# Recognition of a Thermus HicB Antitoxin by a Nanobody

A surface that mixes carboxylates, hydrocarbon side chains and exposed peptide groups poses a problem of compensation: a binder must cover nonpolar area while replacing the hydrogen bonds that polar groups lose when water leaves. The site considered here, on a type II toxin-antitoxin system HicB family antitoxin from Thermus, spreads such groups across helix, strand and loop.

Target sequence: MRVLRFDGSQKRRVYETPMGDGWVQEWPTGRCRAWWEGPGGEREDLGDFPSLEEAYEALEEAFIRRVVEAGLDEEEDDPQSLADPF

Starting nanobody: QWQLVESGGGLVQAGGSLRLSCTASGFTVSKWMMGWYRQTAGNEREWVALIPRSGFPAYADSVKGRFTISRDNAKNTVYLQMNSLKPEDTAVYYCTAQDLYGPGGTETYWGQGTPVTVSS

Folding the sequences together gives this model.
Amino acid sequence: MRVLRFDGSQKRRVYETPMGDGWVQEWPTGRCRAWWEGPGGEREDLGDFPSLEEAYEALEEAFIRRVVEAGLDEEEDDPQSLADPF
Amino acid sequence: QWQLVESGGGLVQAGGSLRLSCTASGFTVSKWMMGWYRQTAGNEREWVALIPRSGFPAYADSVKGRFTISRDNAKNTVYLQMNSLKPEDTAVYYCTAQDLYGPGGTETYWGQGTPVTVSS
């Protein structure tokens, strides 16, 4: 879904996930603003970026953080789970 | 013209395994958010797994530890390895892709679906 604004910028959803949606606002200059909308509607501002690619990287980092916080990854990141305590 | 083609579904006994494949054409799977959803009759589509560009996977609680999403960039293919299958996993499984670079913003593209039946 896109929203065109009077300053010539466009908002669009670029991630659609169970952990919420990633959004970008892009200006004609190439400047971007990114934020995450959580599944409860909360907004997490990720900042302004000089390019769309950098905004996407920030959104992906936010996705990864939310996956880890929800315990929905397969990684063995718990140092106590890999071996006997030593 | 892009296309997503799922394969690998079928009938399997509980406790068994299947590997679903999703081959993309018209785009590169490593540049997009890829995933799997499933649907039973009369219900909304249920998320199963996602794999972003980084390759860091995410799984629904109901499949975590049993299913593995992976990507083979050389074959432009995403897989869902399903182990320890249960009758509750019976559904039509859909491959998904989210275009991050389209001028209209992301849309979720869906394959045709591949049915999986897990019998007792």
């Amino acid at each position: 879904m896109r929203v065109l604004r009077f300053d010539g910028s466009q908002k669009r959803r670029v991630y659609e996930t169970p952990m919420g949606d990633g959004w970008v606002q892009e200006w004609p200059t190439g400047r971007c603003r990114a934020w995450w909308e959580g599944p409860g509607g909360e907004r997490e501002d990720l900042g302004d970026f000089p390019s769309l690619e950098e905004a996407y990287e920030a959104l992906e980092e936010a996705f990864i953080r939310r996956v880890v916080e929800a315990g929905l990854d397969e990684e063995e990141d718990d140092p106590q789970s890999l071996a006997d305590p030593f | 013209q892009w296309q997503l083609v799922e394969s690998g579904g079928g009938l399997v006994q509980a406790g068994g395994s299947l590997r679903l494949s999703c081959t993309a054409s018209g785009f590169t799977v490593s540049k997009w958010m890829m995933g799997w959803y499933r649907q039973t009759a009369g219900n909304e589509r249920e998320w199963v797994a996602l794999i972003p560009r980084s390759g860091f996977p995410a799984y629904a609680d109901s499949v975590k530890g049993r299913f593995t999403i992976s990507r083979d960039n050389a074959k432009n293919t995403v897989y869902l390895q399903m182990n320890s299958l249960k009758p509750e996993d019976t559904a039509v499984y859909y491959c998904t892709a989210q275009d991050l670079y389209g001028p209209g913003g992301t849309e979720t593209y869906w394959g045709q679906g591949t049915p999986v039946t897990v019998s007792s």

Structures and outcomes alike are computed, so each verdict rests on a modelled interface rather than a measurement. Numbering runs sequentially along each chain and follows no antibody scheme. Each candidate is made from, and compared with, the best design so far.

## 1. Asparagine at position 50

With asparagine in place of Leu50 in the binder's CDR2, predicted affinity decreases sharply. The leucine rests against target Thr17 and Phe63, whereas the variant yields no reliable model of the complex. A polar amide probably pays for dehydration here without finding adequate partners. Leucine stays.

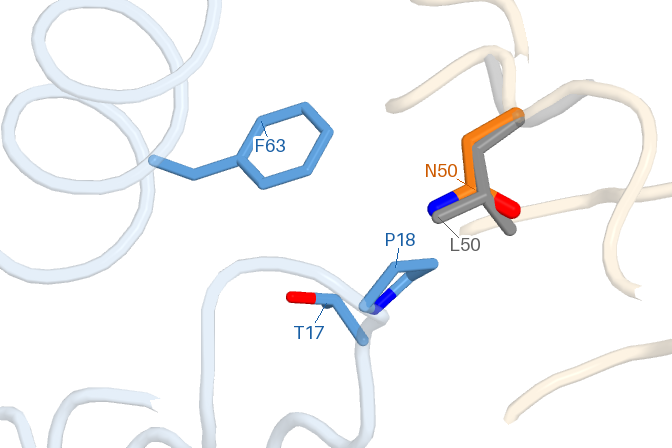
Asparagine (orange) in place of Leu50 (gray), laid onto the earlier design's pose, with target Thr17, Pro18 and Phe63 (blue). Throughout, dashed lines are the polar contacts of just the one model drawn; the text follows the consensus of the predictions, so the two can differ.

## 2. Methionine at position 101

Methionine in place of Tyr101 in CDR3 is predicted to be neutral. The tyrosine hydrogen-bonds to target Glu53 and lies against target Tyr56; methionine keeps only the second contact. The hydrogen bond seems to offer little net gain, perhaps because water serves the carboxylate equally well. The starting design stands.

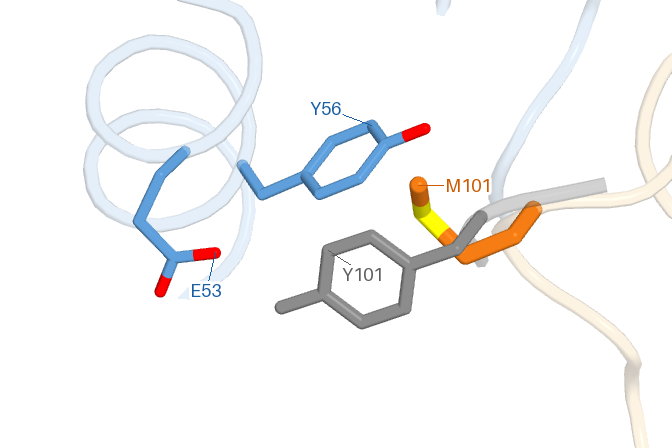
Methionine in place of Tyr101, with target Glu53 and Tyr56.

## 3. Leucine at position 106

Predicted affinity increases with leucine in place of Thr106 in CDR3. Both residues form a main-chain hydrogen bond with target Arg13 and touch target Arg13 and Val14, but leucine also reaches target Glu16. Elsewhere, binder Tyr59 gains contact with target Asp73. Broader coverage of the strand may explain the gain, and this candidate becomes the best design so far.

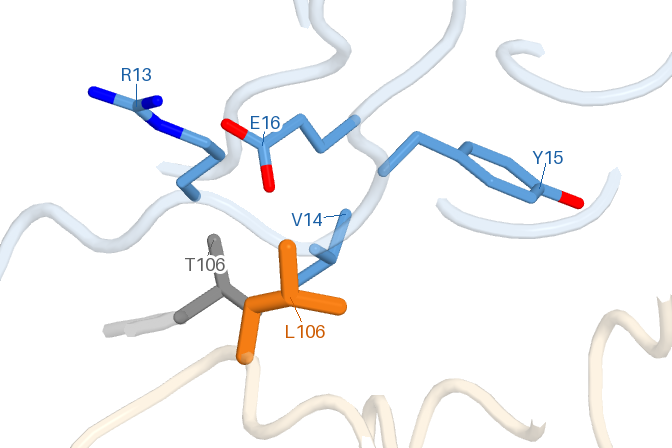
Leucine in place of Thr106, with target Arg13, Val14, Tyr15 and Glu16.

## 4. Aspartate at position 104

Aspartate in place of Gly104 in CDR3 leaves predicted affinity essentially unchanged. Glycine has no persistent partner, while aspartate forms a main-chain hydrogen bond with target Met1. Chain ends are often mobile, which may limit the value of such a bond. The change is not kept.

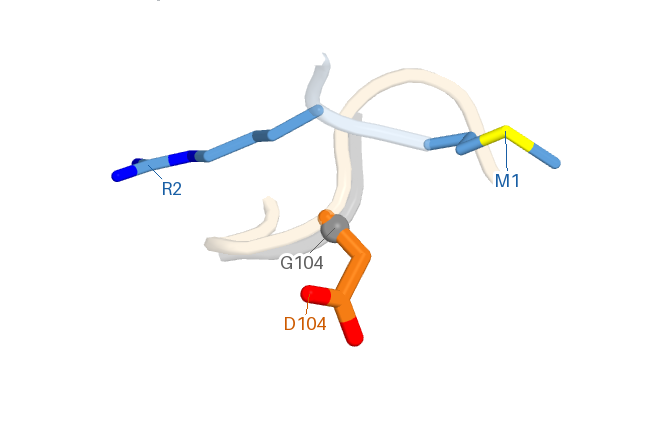
Aspartate in place of Gly104, with target Met1 and Arg2.

## 5. Alanine at position 56

Alanine in place of Phe56 in CDR2 is predicted to be deleterious. The phenyl ring spans target Ile64, Val67, Val68 and Asp73, of which the methyl group reaches only Ile64. Binder Tyr59 also loses target Asp73, although binder Lys64 gains contact with target Gly71. Uncovering the aliphatic face of the helix is the likely cost, and phenylalanine is retained.

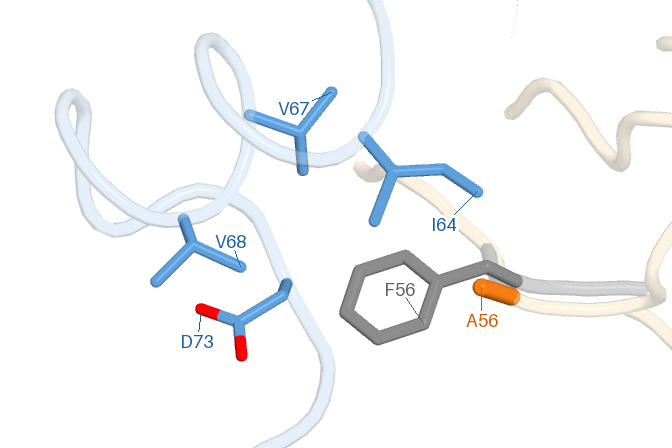
Alanine in place of Phe56, with target Ile64, Val67, Val68 and Asp73.

## 6. Valine at position 56

With valine in place of the binder's Phe56, predicted affinity decreases. Like alanine, valine touches target Ile64 but gives up target Val67, Val68 and Asp73. Hydrophobic character alone appears insufficient when the side chain is too short to span the patch. The change is set aside.

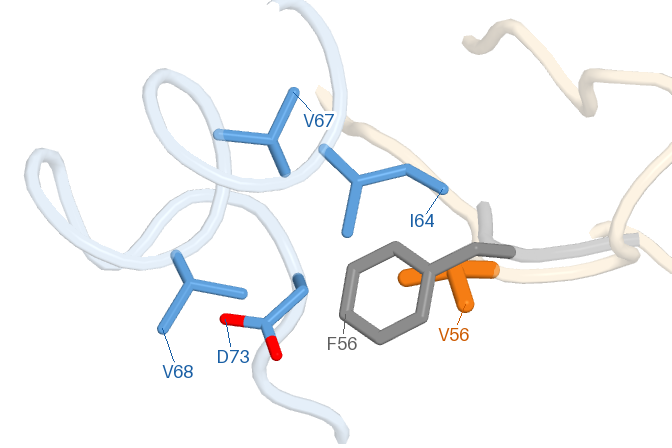
Valine in place of Phe56, with target Ile64, Val67, Val68 and Asp73.

## 7. Asparagine at position 52

Asparagine in place of Pro52 in CDR2 is predicted to be strongly deleterious. Proline sits against target Glu60 and Phe63, and the variant cannot be placed on the target with confidence. The proline ring supplies both nonpolar surface and backbone restraint, so the loss of either could be responsible. Proline stays.

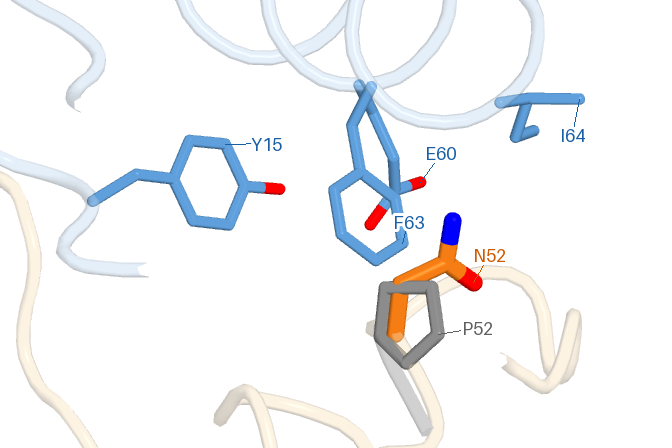
Asparagine in place of Pro52, laid onto the earlier design's pose, with target Tyr15, Glu60, Phe63 and Ile64.

## 8. Proline at position 100

Proline in place of Leu100 in CDR3 is predicted to be beneficial. Either residue touches target Val14 and Tyr56, and binder Met33 loses its contact with target Phe63, so the contacts do not explain the gain. Proline may hold the loop nearer its bound conformation. The change is carried forward.

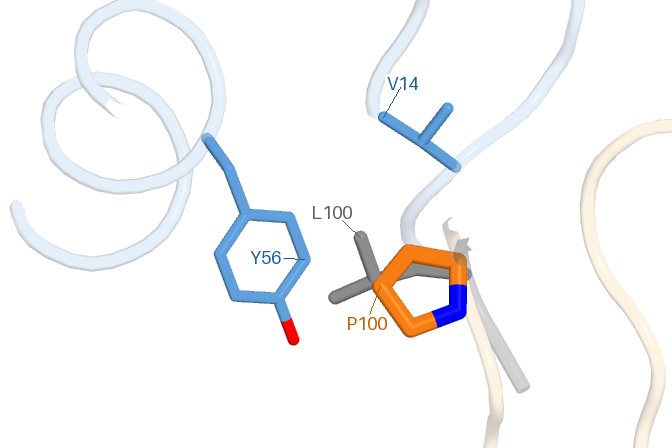
Proline in place of Leu100, with target Val14 and Tyr56.

## 9. Glutamate at position 33

With glutamate in place of Met33 in CDR1, predicted affinity decreases greatly. Methionine lies against target Tyr15, while the glutamate variant has no dependable binding geometry. Putting a strongly hydrated carboxylate against an aromatic ring, at an already acidic site, is a plausible cause. Methionine is retained.

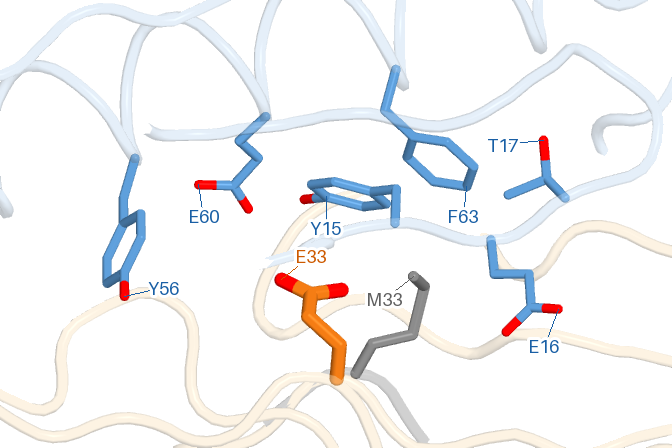
Glutamate in place of Met33, with target Tyr15, Glu16, Thr17, Tyr56, Glu60 and Phe63.

## 10. Asparagine at position 32

Asparagine in place of Trp32 in CDR1 increases predicted affinity. Neither residue makes lasting contact with the target, so the effect is presumably indirect. Binder Met33 regains target Phe63, binder Ser54 adds a hydrogen bond to target Glu60, and binder Lys64 meets target Asp73. Against this, binder Leu50 and Tyr101 lose target Phe63 and Leu52, respectively. No single shift clearly accounts for the result. This candidate becomes the best design so far.

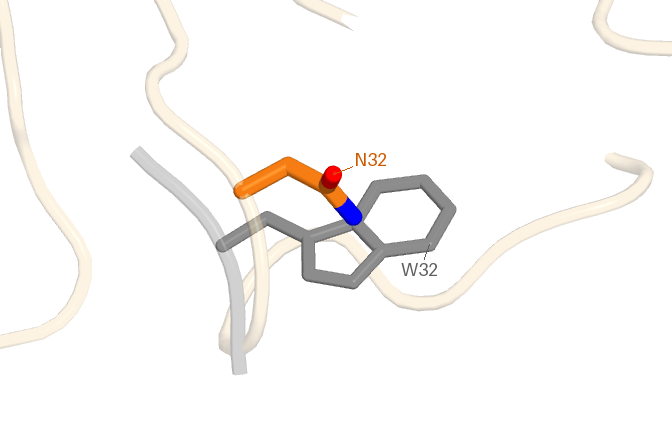
Asparagine in place of Trp32, with no target residue near enough to be drawn.

## 11. Methionine at position 53

Methionine in place of Arg53 in CDR2 is predicted to be neutral. The salt bridge to target Glu53 disappears, but contact with target Tyr56 and a backbone hydrogen bond to target Glu60 persist. Binder Leu50 and Tyr59 pick up target Phe63 and Asp73, respectively. The ion pair may be worth little, or these gains may offset its loss. Arginine stays.

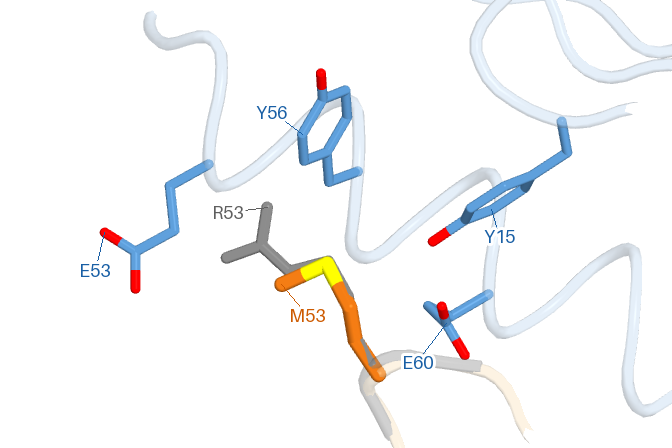
Methionine in place of Arg53, with target Tyr15, Glu53, Tyr56 and Glu60.

## 12. Changes at positions 57, 103 and 106

This candidate has threonine in place of Pro57 in CDR2, with leucine in place of Pro103 and serine in place of Leu106 in CDR3. Predicted affinity increases, and all three are carried forward.

Before and after, binder position 57 only grazes the target loop around Leu72, and position 103 has no regular partner. Leu106 had come to lie along target Arg13 to Glu16 without its main-chain hydrogen bond. Serine covers less, but restores that bond to Arg13 and adds side-chain hydrogen bonds to the backbone of target Arg13 and Val14. Binder Met33 gains target Thr17 and binder Leu50 gains target Pro18 and Phe63, while binder Pro52, Arg53 and Ser54 each lose an interaction with target Glu60. A hydroxyl suits an exposed strand backbone, but credit cannot be assigned among simultaneous changes.

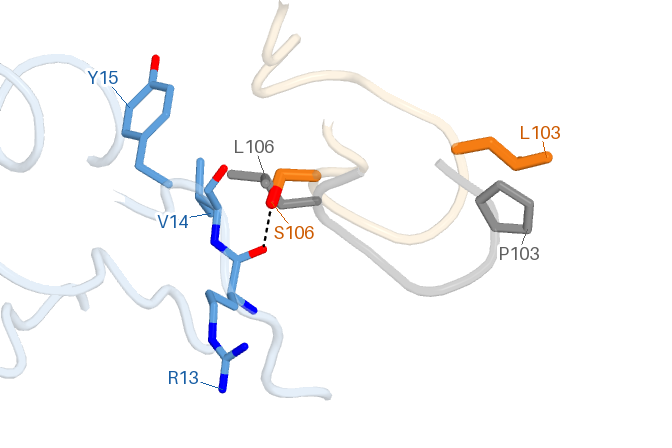
Serine in place of Leu106 and leucine in place of Pro103, with the old binder laid onto the new pose beside target Arg13, Val14 and Tyr15.

## 13. Tyrosine at position 56

Tyrosine in place of the binder's Phe56 is predicted to be strongly deleterious. The new ring keeps target Ile64, Val68 and Asp73 and hydrogen-bonds to the last, but loses target Val67. Among other shifts, binder Arg53 and Ser54 regain backbone bonds to target Glu60, while binder Leu50, Ala58 and Lys64 lose target Pro18, Phe63 and Leu72, respectively. Accommodating the hydroxyl may disturb nonpolar contacts worth more than the added bonds. Phenylalanine is retained.

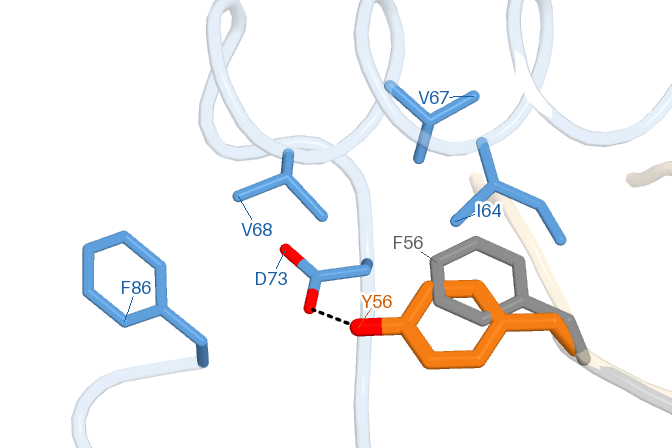
Tyrosine in place of Phe56, with target Ile64, Val67, Val68, Asp73 and Phe86.

## 14. Changes at positions 98, 105 and 108

With tyrosine in place of Gln98, alanine in place of Gly105 and serine in place of Thr108, all in CDR3, predicted affinity decreases sharply. Position 98 trades a hydrogen bond to the backbone of target Glu16 for contact with target Tyr15. Alanine forms a main-chain bond with target Arg13, which glycine only brushes, and serine gives up a marginal contact with target Glu16. Other shifts include the loss of target Thr17 and Pro18 by binder Met33 and Leu50. An unsatisfied peptide group at Glu16 is one possible cause, though no change is tested alone. None is kept.

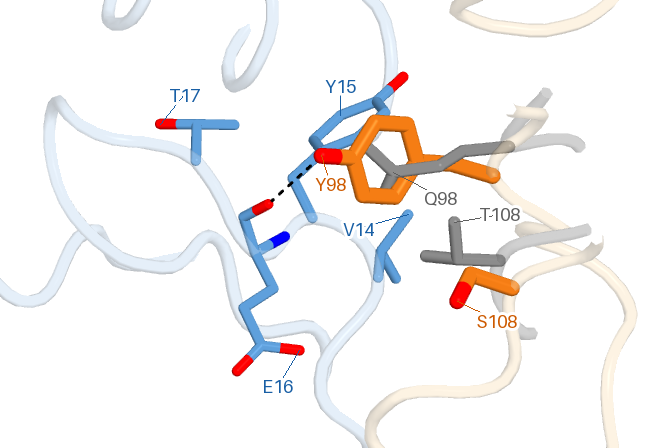
Tyrosine in place of Gln98 and serine in place of Thr108, with target Val14, Tyr15, Glu16 and Thr17.

## 15. Arginine at position 57

Arginine in place of Thr57 in CDR2 leaves predicted affinity about the same. Threonine skims target Leu72, Asp73 and Glu74, whereas arginine forms a salt bridge with Glu74; binder Leu50 meanwhile loses target Pro18. The cost of dehydrating and ordering two flexible charged groups may cancel their attraction. Threonine stays.

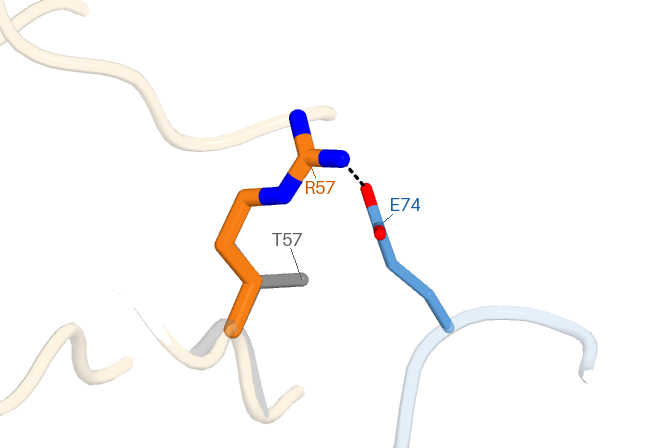
Arginine in place of Thr57, with target Glu74.

## 16. Glutamate at position 105

Glutamate in place of Gly105 in CDR3 is predicted to be deleterious. Glycine lightly touches target Arg12 and Arg13, yet glutamate engages neither, despite its complementary charge. CDR2 regains interactions with target Glu60, but binder Leu50 loses target Pro18, and binder Lys64 and Gly65 lose target Glu74. The loop may depend on glycine's small size or conformational freedom. The change is set aside.

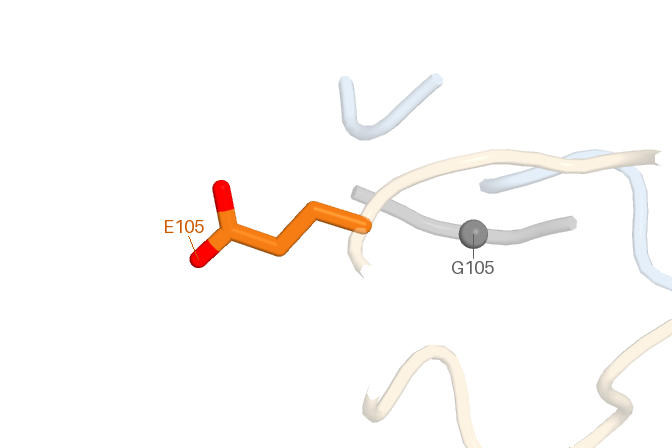
Glutamate in place of Gly105, with the old binder laid onto the new pose and no target residue near enough to be drawn.

## 17. Changes at positions 53, 56 and 100

Tryptophan in place of Arg53 and tyrosine in place of Phe56 in CDR2, together with tyrosine in place of Pro100 in CDR3, greatly decrease predicted affinity. No trustworthy complex emerges. Beforehand, the arginine pairs with target Glu53 and Glu60, the phenylalanine covers the aliphatic helix patch, and the proline meets target Arg12, Tyr15 and Tyr56. Tyrosine at binder position 56 is strongly deleterious by itself in the predictions and could suffice, leaving the effects of the other changes unresolved. None is kept.

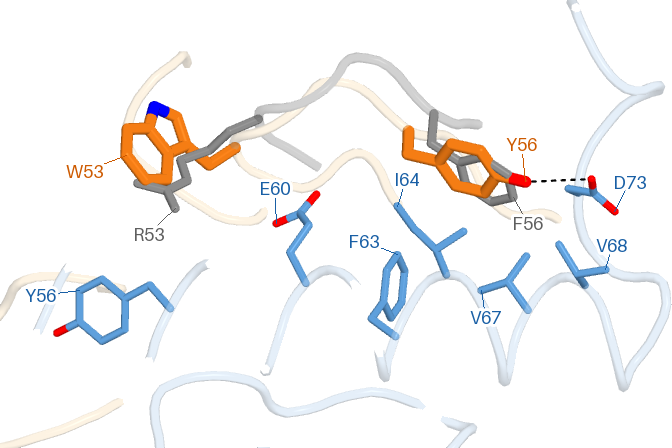
Tyrosine in place of Phe56 and tryptophan in place of Arg53, with target Tyr56, Glu60, Phe63, Ile64, Val67, Val68 and Asp73.

## What the target asks of a binder

The best design overall is candidate 12, with predicted affinity far above that of the start and a confidently modelled interface. It differs from the starting nanobody by Asn32, Thr57, Pro100, Leu103 and Ser106.

Final sequence: QWQLVESGGGLVQAGGSLRLSCTASGFTVSKNMMGWYRQTAGNEREWVALIPRSGFTAYADSVKGRFTISRDNAKNTVYLQMNSLKPEDTAVYYCTAQDPYGLGGSETYWGQGTPVTVSS

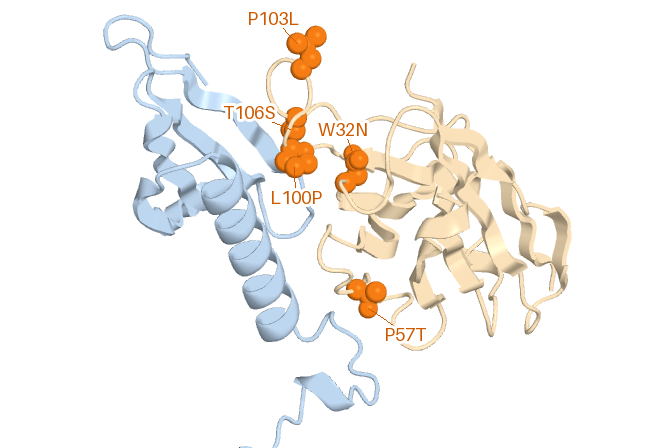
The whole final complex, with the target pale blue, the binder pale orange and the side chains that differ from the start as orange spheres.

The predictions favor a nonpolar center, with binder Met33, Leu50 and Pro52 gathered around target Phe63 and the stretch from Tyr15 to Pro18. Beside it, binder Phe56 spans target Ile64, Val67 and Val68, and is preferred to alanine, valine and tyrosine. Binder Trp47, Tyr59, Lys64 and Gly65 meet the target loop from Gly71 to Glu74, although their importance is untested.

In the binder's other loops, the predictions favor asparagine over tryptophan at 32, proline over leucine at 100 and glycine over glutamate at 105. Binder Gln98 and Ser106 offer neutral hydrogen-bonding groups to the target strand's backbone, though support for each comes only from combined changes. Individual polar bonds made or lost at binder positions 53, 57, 101 and 104 make little predicted difference. The changes to avoid are those that bring polar or charged groups into the nonpolar center, or that shorten or hydroxylate the side chain covering the helix.